User: How does this 72-residue minibinder sit on its target, an alpha-L-glutamate ligase-related ATP-grasp protein from Aerococcaceae?

Target: MSGLDNYFISEFIQQGQFANELFSDSLNTIRILTMIDPQTDKAFIAAAVFRVGTRLSAPTDNFRRRGLSVAIDLETGQLGKAAMIPHEGIVSWFERHPNTGKLLTGQQMPHWPDIQTNLLDVANYINQRHQIKYVGWDVVVTDQGIQLLEGNSRPGVSLHQVHQPLLVNPKVKAFYRHHQVLN

Starting design: SRRQTVSAIGPTEREALEKFPAVMAEIKRRLGDTTTNAEFDAAFAIKIVLRRLPDGRWRLTVAVVPVGEEDQ

Here is the predicted structure of the unmutated complex.
């Protein structure tokens, strides 16, 4: 039953032209990490990347399958450089999509303020009702807006850390210290 | 099984999400789980899924799996 449900669900998710023009053979998703600030008990966005599939990862955008992780500037929503998972210890970096040639770096993520507001609202609600403090969210940008796909309480973070160590952000450092993840 | 999946439907995305506490309570009931939310969240990986149905309603699905038993 779950396999059939997943199949039918994916048939009703269409990404917008922004995501589709970059690479049309995968559903390209924004990964957003939310944390609850232990001092304020309010959600903040710790990191965000835009995952864009490649011929190697298709039909998925999975970083571990050699899809791209494209940096997102949290304040502006502007795309930075794209990374592919290391091969023989070396990260490949791209300003243009390696298969389509489309420019990635400098593009503006559509609906970025709405994405931030929506995810913060959801993360705050989940914390208020069940005390979940740490979630990796998958979001699709559509022509009409955004669609939240899922949240995972045990997300991988390597796709974020390839761009910048999470601990550079003082709020993230405080979060991990509060939960005794760091020494 | 220590894996559970429970769904609920609402007329809007927000109304479906607002069923989250009831869905979690049902998951814990099926597991016979009497621990606190913090203890539960330490023991289980939690996946929250929202999808729009063909008729325009929204489905919230929550799946839990014991930590260490996540997928590949």
């Amino acid at each position: 039953m779950s396999g059939l449900d997943n199949y039918f669900i994916s048939e009703f998710i269409q990404q917008g032209q922004f995501a589709n023009e970059l690479f049309s053979d995968s559903l390209n998703t924004i990964r957003i990490l939310t944390m609850i600030d232990p001092q304020t008990d309010k959600a903040f966005i710790a990191a965000a990347v835009f995952r864009v599939g490649t011929r190697l990862s298709a039909p998925t955008d999975n970083f571990r399958r050699r899809g791209l992780s494209v940096a997102i500037d949290l304040e502006t929503g502007q795309l930075g450089k794209a990374a592919m998972i290391p091969h023989e210890g070396i990260v490949s970096w791209f300003e243009r999509h390696p298969n389509t040639g489309k420019l990635l770096t400098g593009q503006q993520m559509p609906h970025w303020p709405d994405i931030q507001t929506n995810l913060l609202d959801v993360a705050n609600y989940i914390n208020q009702r069940h005390q979940i403090k740490y979630v990796g969210w998958d979001v699709v940008v559509t022509d009409q807006g955004i669609q939240l796909l899922e949240g995972n309480s045990r997300p991988g973070v390597s796709l974020h850390q390839v761009h910048q160590p999470l601990l550079v952000n003082p709020k993230v450092k405080a979060f991990y210290r509060h939960h005794q993840v760091l020494n | 099984s220590r894996r559970q999946t429970v769904s609920a439907i609402g007329p809007t995305e927000r109304e479906a999400l607002e069923k989250f506490p009831a869905v979690m309570a049902e998951i814990k009931r099926r597991l016979g789980d009497t621990t606190t939310n913090a203890e539960f969240d330490a023991a289980f990986a939690i996946k929250i899924v929202l999808r729009r149905l063909p008729d325009g309603r929204w489905r919230l699905t929550v799946a839990v799996v014991p930590v260490g038993e996540e997928d590949q």

Advisor: The binder's second strand pairs with the target's backbone at Leu149, Gly151 and Ser153. Its first helix lays Leu17 and Phe20 against a target helix carrying Val122, Tyr125 and Ile126, while its second helix meets the target's loop residues His130 and Arg154. All structures here are predicted, and every statement about binding is computed from them rather than measured.

User: What happens with Phe20Lys, in the binder's first helix?

Advisor: The modelled interaction gets far weaker. Phe20 rests against the target's Ile126, His130 and Ile132, and with lysine the binder has no reliable placement. This largely greasy patch probably suits a ring better than a charge.

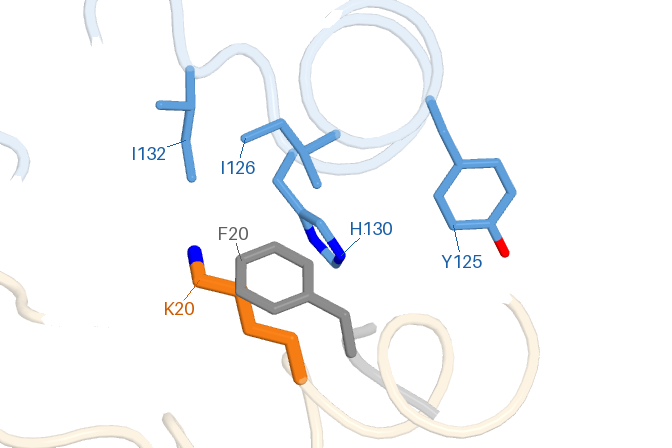
Phe20Lys near target Tyr125, Ile126, His130 and Ile132, with the old side chain gray, the new one orange and the target's residues blue. In every panel, a dashed line is a polar contact in that particular model; a bond that most other predictions lack is treated as absent in the text.

User: And Leu17Gln, one turn earlier?

Advisor: This variant is less likely to bind, by the model. Leucine nestles against the target's Val122 and Tyr125, whereas glutamine only grazes them, and binder Ile48 loses contact with target Ile126. A polar amide seems a poor cover for this hydrophobic surface.

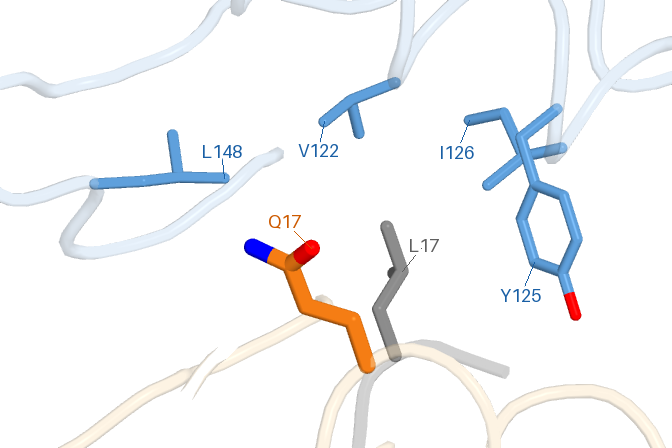
Leu17Gln beside target Val122, Tyr125, Ile126 and Leu148.

User: What about Ala45Gln, in the second strand?

Advisor: It weakens the modelled interaction. Glutamine keeps alanine's contact with target Arg154 and adds a hydrogen bond to Asn152, but the backbone bond between binder Leu50 and target Leu149 disappears. The larger side chain may shift the strand, though the contacts don't settle the cause.

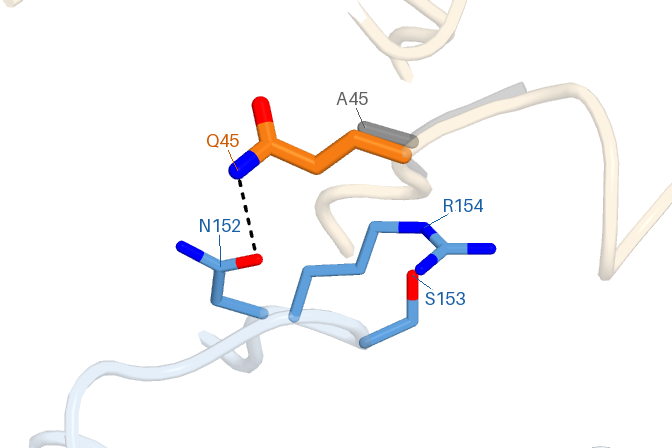
Ala45Gln with target Asn152, Ser153 and Arg154.

User: How do Phe20Tyr and Asn37Asp fare together?

Advisor: By the model, the binder is far less likely to bind. Both original residues touch target His130, and the variant finds no dependable pose. A buried hydroxyl at 20 or a new charge in the second helix at 37 could be responsible.

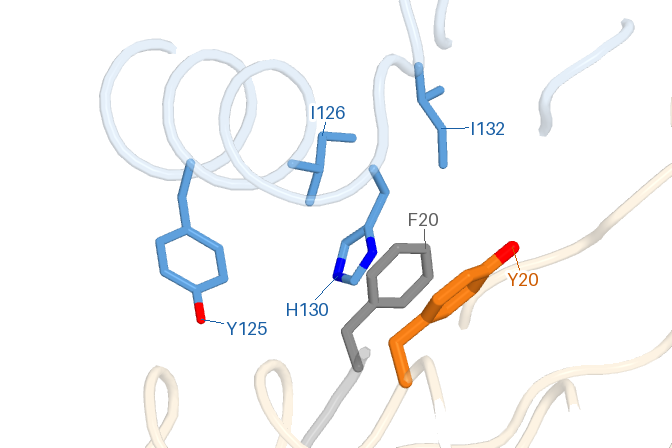
Phe20Tyr among target Tyr125, Ile126, His130 and Ile132.

User: Suppose we combine Lys28Arg, in the first helix, with Asp41Asn, in the second?

Advisor: The modelled interaction gets stronger, and this becomes the working design. Arg28 hydrogen-bonds to target His130, where lysine had no lasting contact. Asn41 keeps aspartate's bonds and adds others to the backbone of His130 and Gln131, plausibly because an amide can donate hydrogen bonds as well as accept them. Binder Asn37 also bonds to Gln131, and Phe40 meets His130, although Leu50 loses its backbone pairing. Neither mutation can take the credit alone.

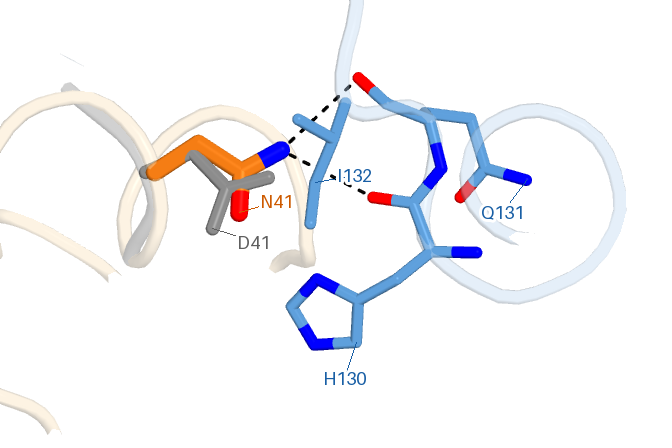
Asp41Asn next to target His130, Gln131 and Ile132.

User: From there, what do Asn37Asp and Asn41Val do?

Advisor: They make binding less likely, by the model. Asp37 still touches the target's His130 and Gln131 but loses its hydrogen bonds to them. Val41 leans on Ile132 and has no polar group to replace asparagine's side-chain bonds. Thinning this network may explain the decline.

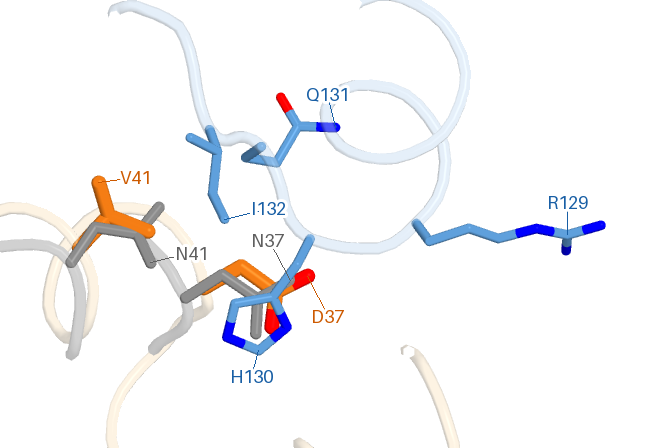
Asn41Val and Asn37Asp by target Arg129, His130, Gln131 and Ile132.

User: And Arg51Met, along the second strand?

Advisor: The binder is more likely to bind, by the model, so Met51 joins the working design. Arginine hydrogen-bonds to the target's backbone at Leu148 and Leu149, while methionine settles against Phe12, Ile13 and Leu148. An uncharged, flexible side chain probably suits that hydrophobic cluster better. Binder Lys47 also gains a salt bridge to target Glu150, and Leu50 reaches Val122.

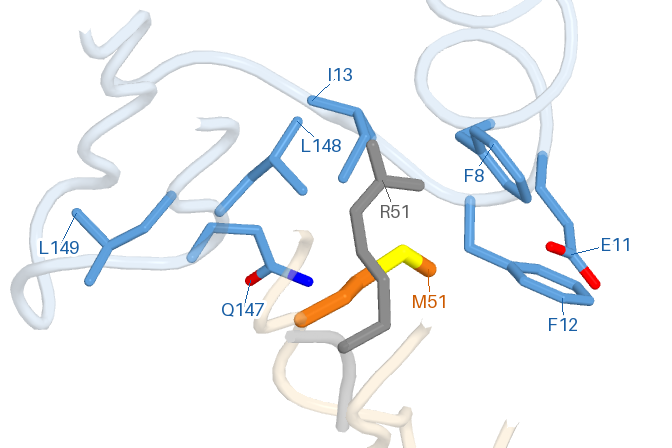
Arg51Met amid target Phe8, Phe12, Ile13, Leu148 and Leu149.

User: What comes of Phe40Lys with Leu50Ile?

Advisor: The modelled interaction is weaker. Lys40 still touches target His130, and Ile50 keeps leucine's contacts with Val122 and Leu149, including the backbone pairing, which is back in the working design. Binder Arg28 loses its bond to His130, perhaps disturbed by the added positive charge, but the contacts offer little explanation.

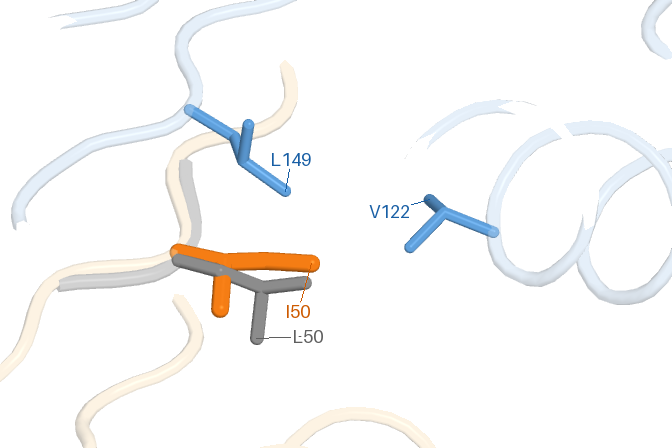
Leu50Ile against target Val122 and Leu149.

User: Does Ile46Val, in the same strand, make a difference?

Advisor: The modelled interaction is essentially unchanged, so Ile46 stays. The shorter valine loses contact with target Ile132 but keeps the backbone bonds to Ser153, which may matter more here.

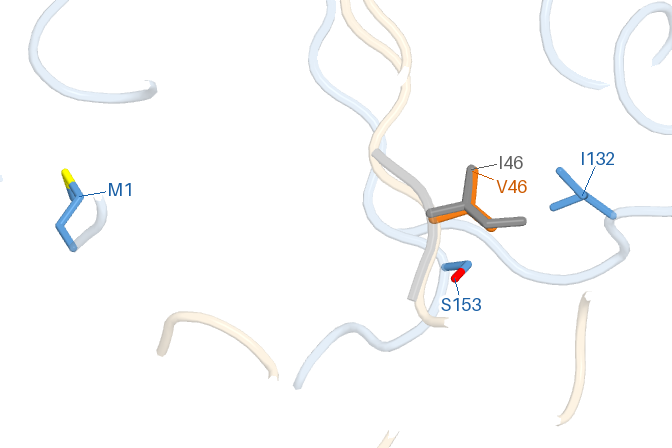
Ile46Val with target Met1, Ile132 and Ser153.

User: How about Leu17Met with Phe44Trp?

Advisor: The variant is about as likely to bind, by the model, and isn't kept. Methionine covers the target's Val122 and Tyr125 as leucine does, consistent with a preference for hydrophobic side chains there. Either ring at 44, in the second strand, merely brushes Ser153.

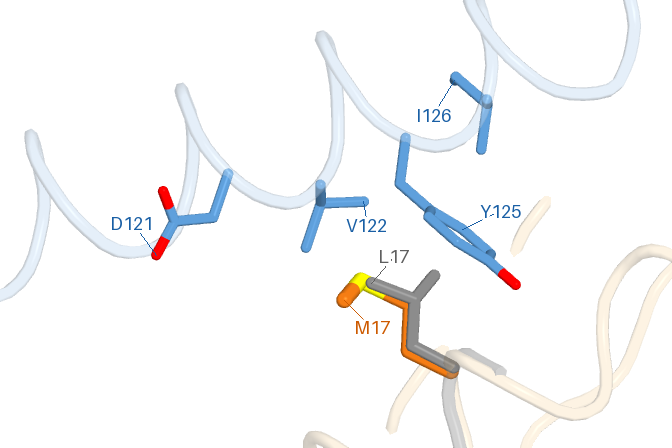
Leu17Met near target Asp121, Val122, Tyr125 and Ile126.

User: What does Trp58Glu do in the third strand?

Advisor: It leaves the modelled interaction much as it was, and the working design stands. Tryptophan only skims the target's Ile146 and Gln147, and glutamate makes no lasting contact, so this position appears peripheral.

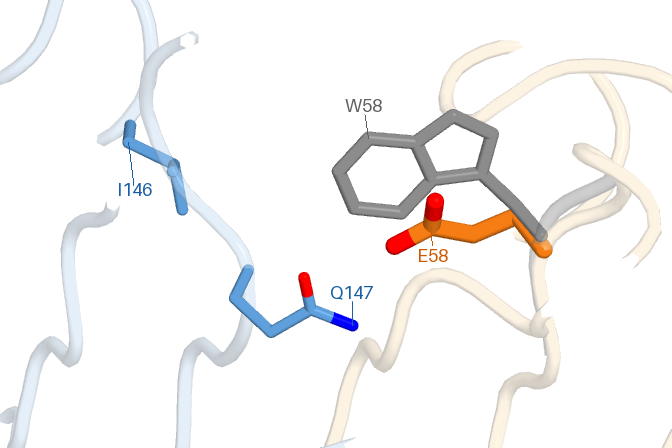
Trp58Glu by target Ile146 and Gln147.

User: And Arg52Ser, back in the second strand?

Advisor: By the model, the chance of binding hardly moves, and Arg52 remains. Serine loses the hydrogen bond to target Gln144 but preserves the backbone pairing with Gln147, which needs no long side chain. Binder Val49 picks up a contact with target Phe8.

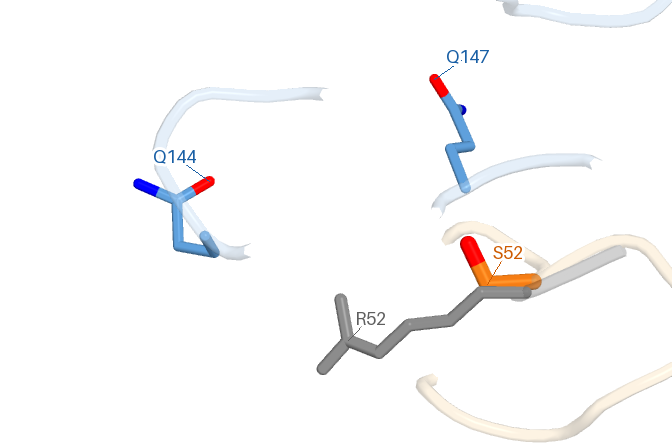
Arg52Ser beside target Gln144 and Gln147.

User: What if Leu17Arg comes with Phe20Ile?

Advisor: The modelled interaction weakens. Arg17 touches target Val122 but gives up Tyr125, and Ile20 only grazes the surface that phenylalanine covers. Binder Arg28 and Asn37 also lose their bonds to His130. A charge at 17, a smaller side chain at 20, or both may loosen the helix's fit.

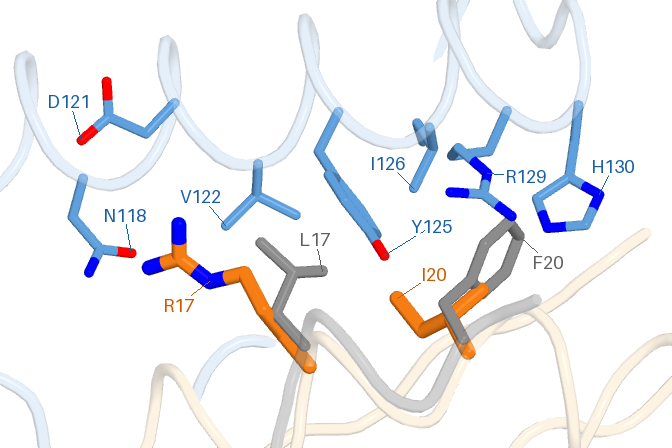
Leu17Arg and Phe20Ile facing target Val122, Tyr125, Ile126, Arg129 and His130.

User: What does Asn41Val do alone?

Advisor: The binder is roughly as likely to bind, by the model, and Asn41 is retained. The hydrogen bonds from 41 to target His130 and Gln131 vanish, as do Arg28's to His130 and Asn37's to Gln131. However, Val41's backbone bonds to target Arg154, and Asn37 finds the backbone of Arg129. This points toward Asp37 in the earlier paired decline, though that comparison predates Met51.

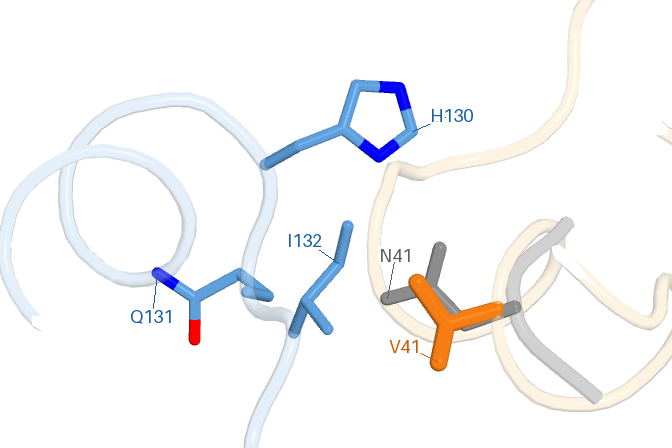
Asn41Val near target His130, Gln131 and Ile132.

User: How does Arg14Ile with Ile46Met turn out?

Advisor: There is no real change in the modelled interaction, so neither is adopted. Arg14, in the first helix, scarcely reaches the target's Asp121 and Tyr125, and isoleucine makes no persistent contact. Met46 preserves both the Ile132 contact and the backbone bonds to Ser153.

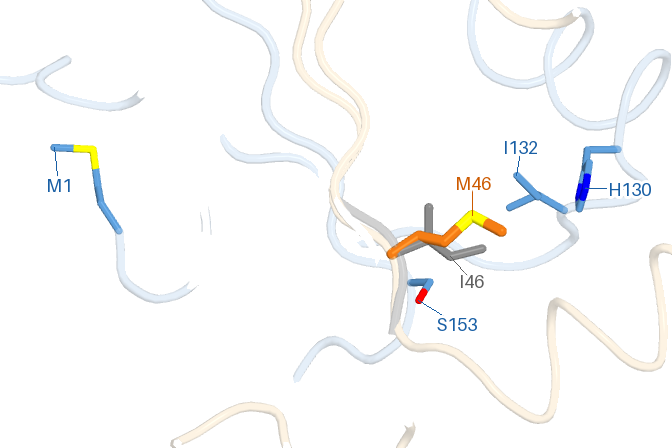
Ile46Met with target Met1, His130, Ile132 and Ser153.

User: And Ala42Gly together with Lys47Arg?

Advisor: The modelled interaction holds about level, and the working design is unaltered. Gly42, in the second helix, keeps the backbone bond to target Arg154. Arg47 keeps the salt bridge to Glu150 while losing lysine's bridge to Asp5, suggesting that either positive side chain can serve.

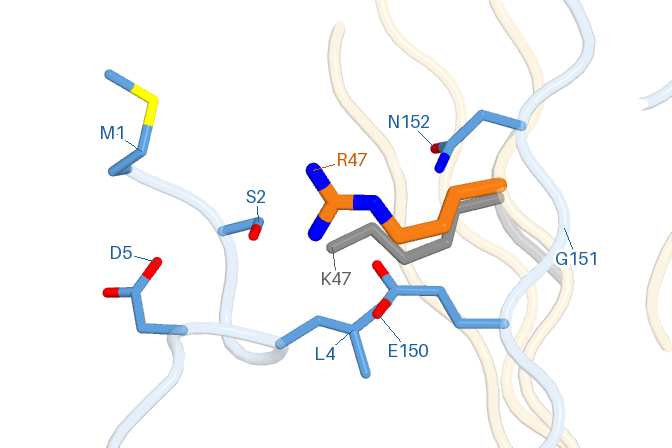
Lys47Arg near target Asp5, Glu150, Gly151 and Asn152.

User: Which design comes out best overall?

Advisor: The one carrying Lys28Arg, Asp41Asn and Arg51Met. Its modelled interaction is far stronger than the starting design's, and its interface is predicted with confidence.

Final design: SRRQTVSAIGPTEREALEKFPAVMAEIRRRLGDTTTNAEFNAAFAIKIVLMRLPDGRWRLTVAVVPVGEEDQ

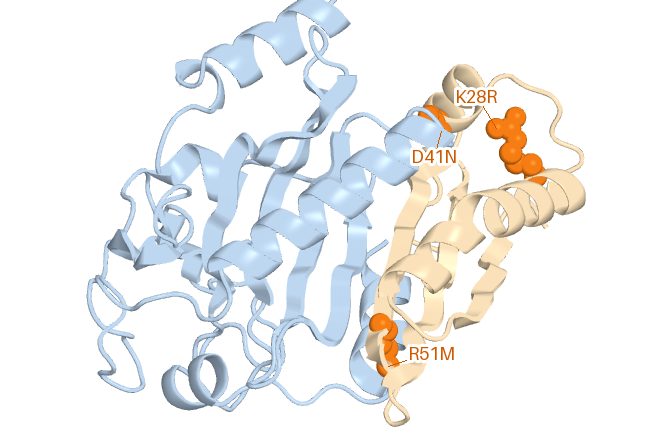
The whole final complex, with the target pale blue, the binder pale orange and side chains that differ from the start as orange spheres.

User: So what does this target want from a binder?

Advisor: The predictions favor a strand that pairs with the target's backbone from Gln147 to Ser153, with hydrophobic side chains at binder positions 46, 48 and 50. Methionine at 51 suits the target's Phe12, Ile13 and Leu148 better than arginine does. Lysine or arginine at 47 complements Glu150, and alanine is preferred to glutamine at 45.

Against the target's helix, they favor leucine or methionine at 17 and phenylalanine at 20. Around target His130 and Gln131, the best design uses Arg28, Asn37, Phe40 and Asn41, although valine is tolerated at 41. Positions 14, 44 and 58, and the side chain at 52, appear more forgiving.

The predictions argue against glutamine at 17 and especially lysine at 20. Arg17, Tyr20, Ile20, Asp37, Lys40 and Ile50 also deserve caution, though each appears only in paired mutations that weaken the modelled interaction.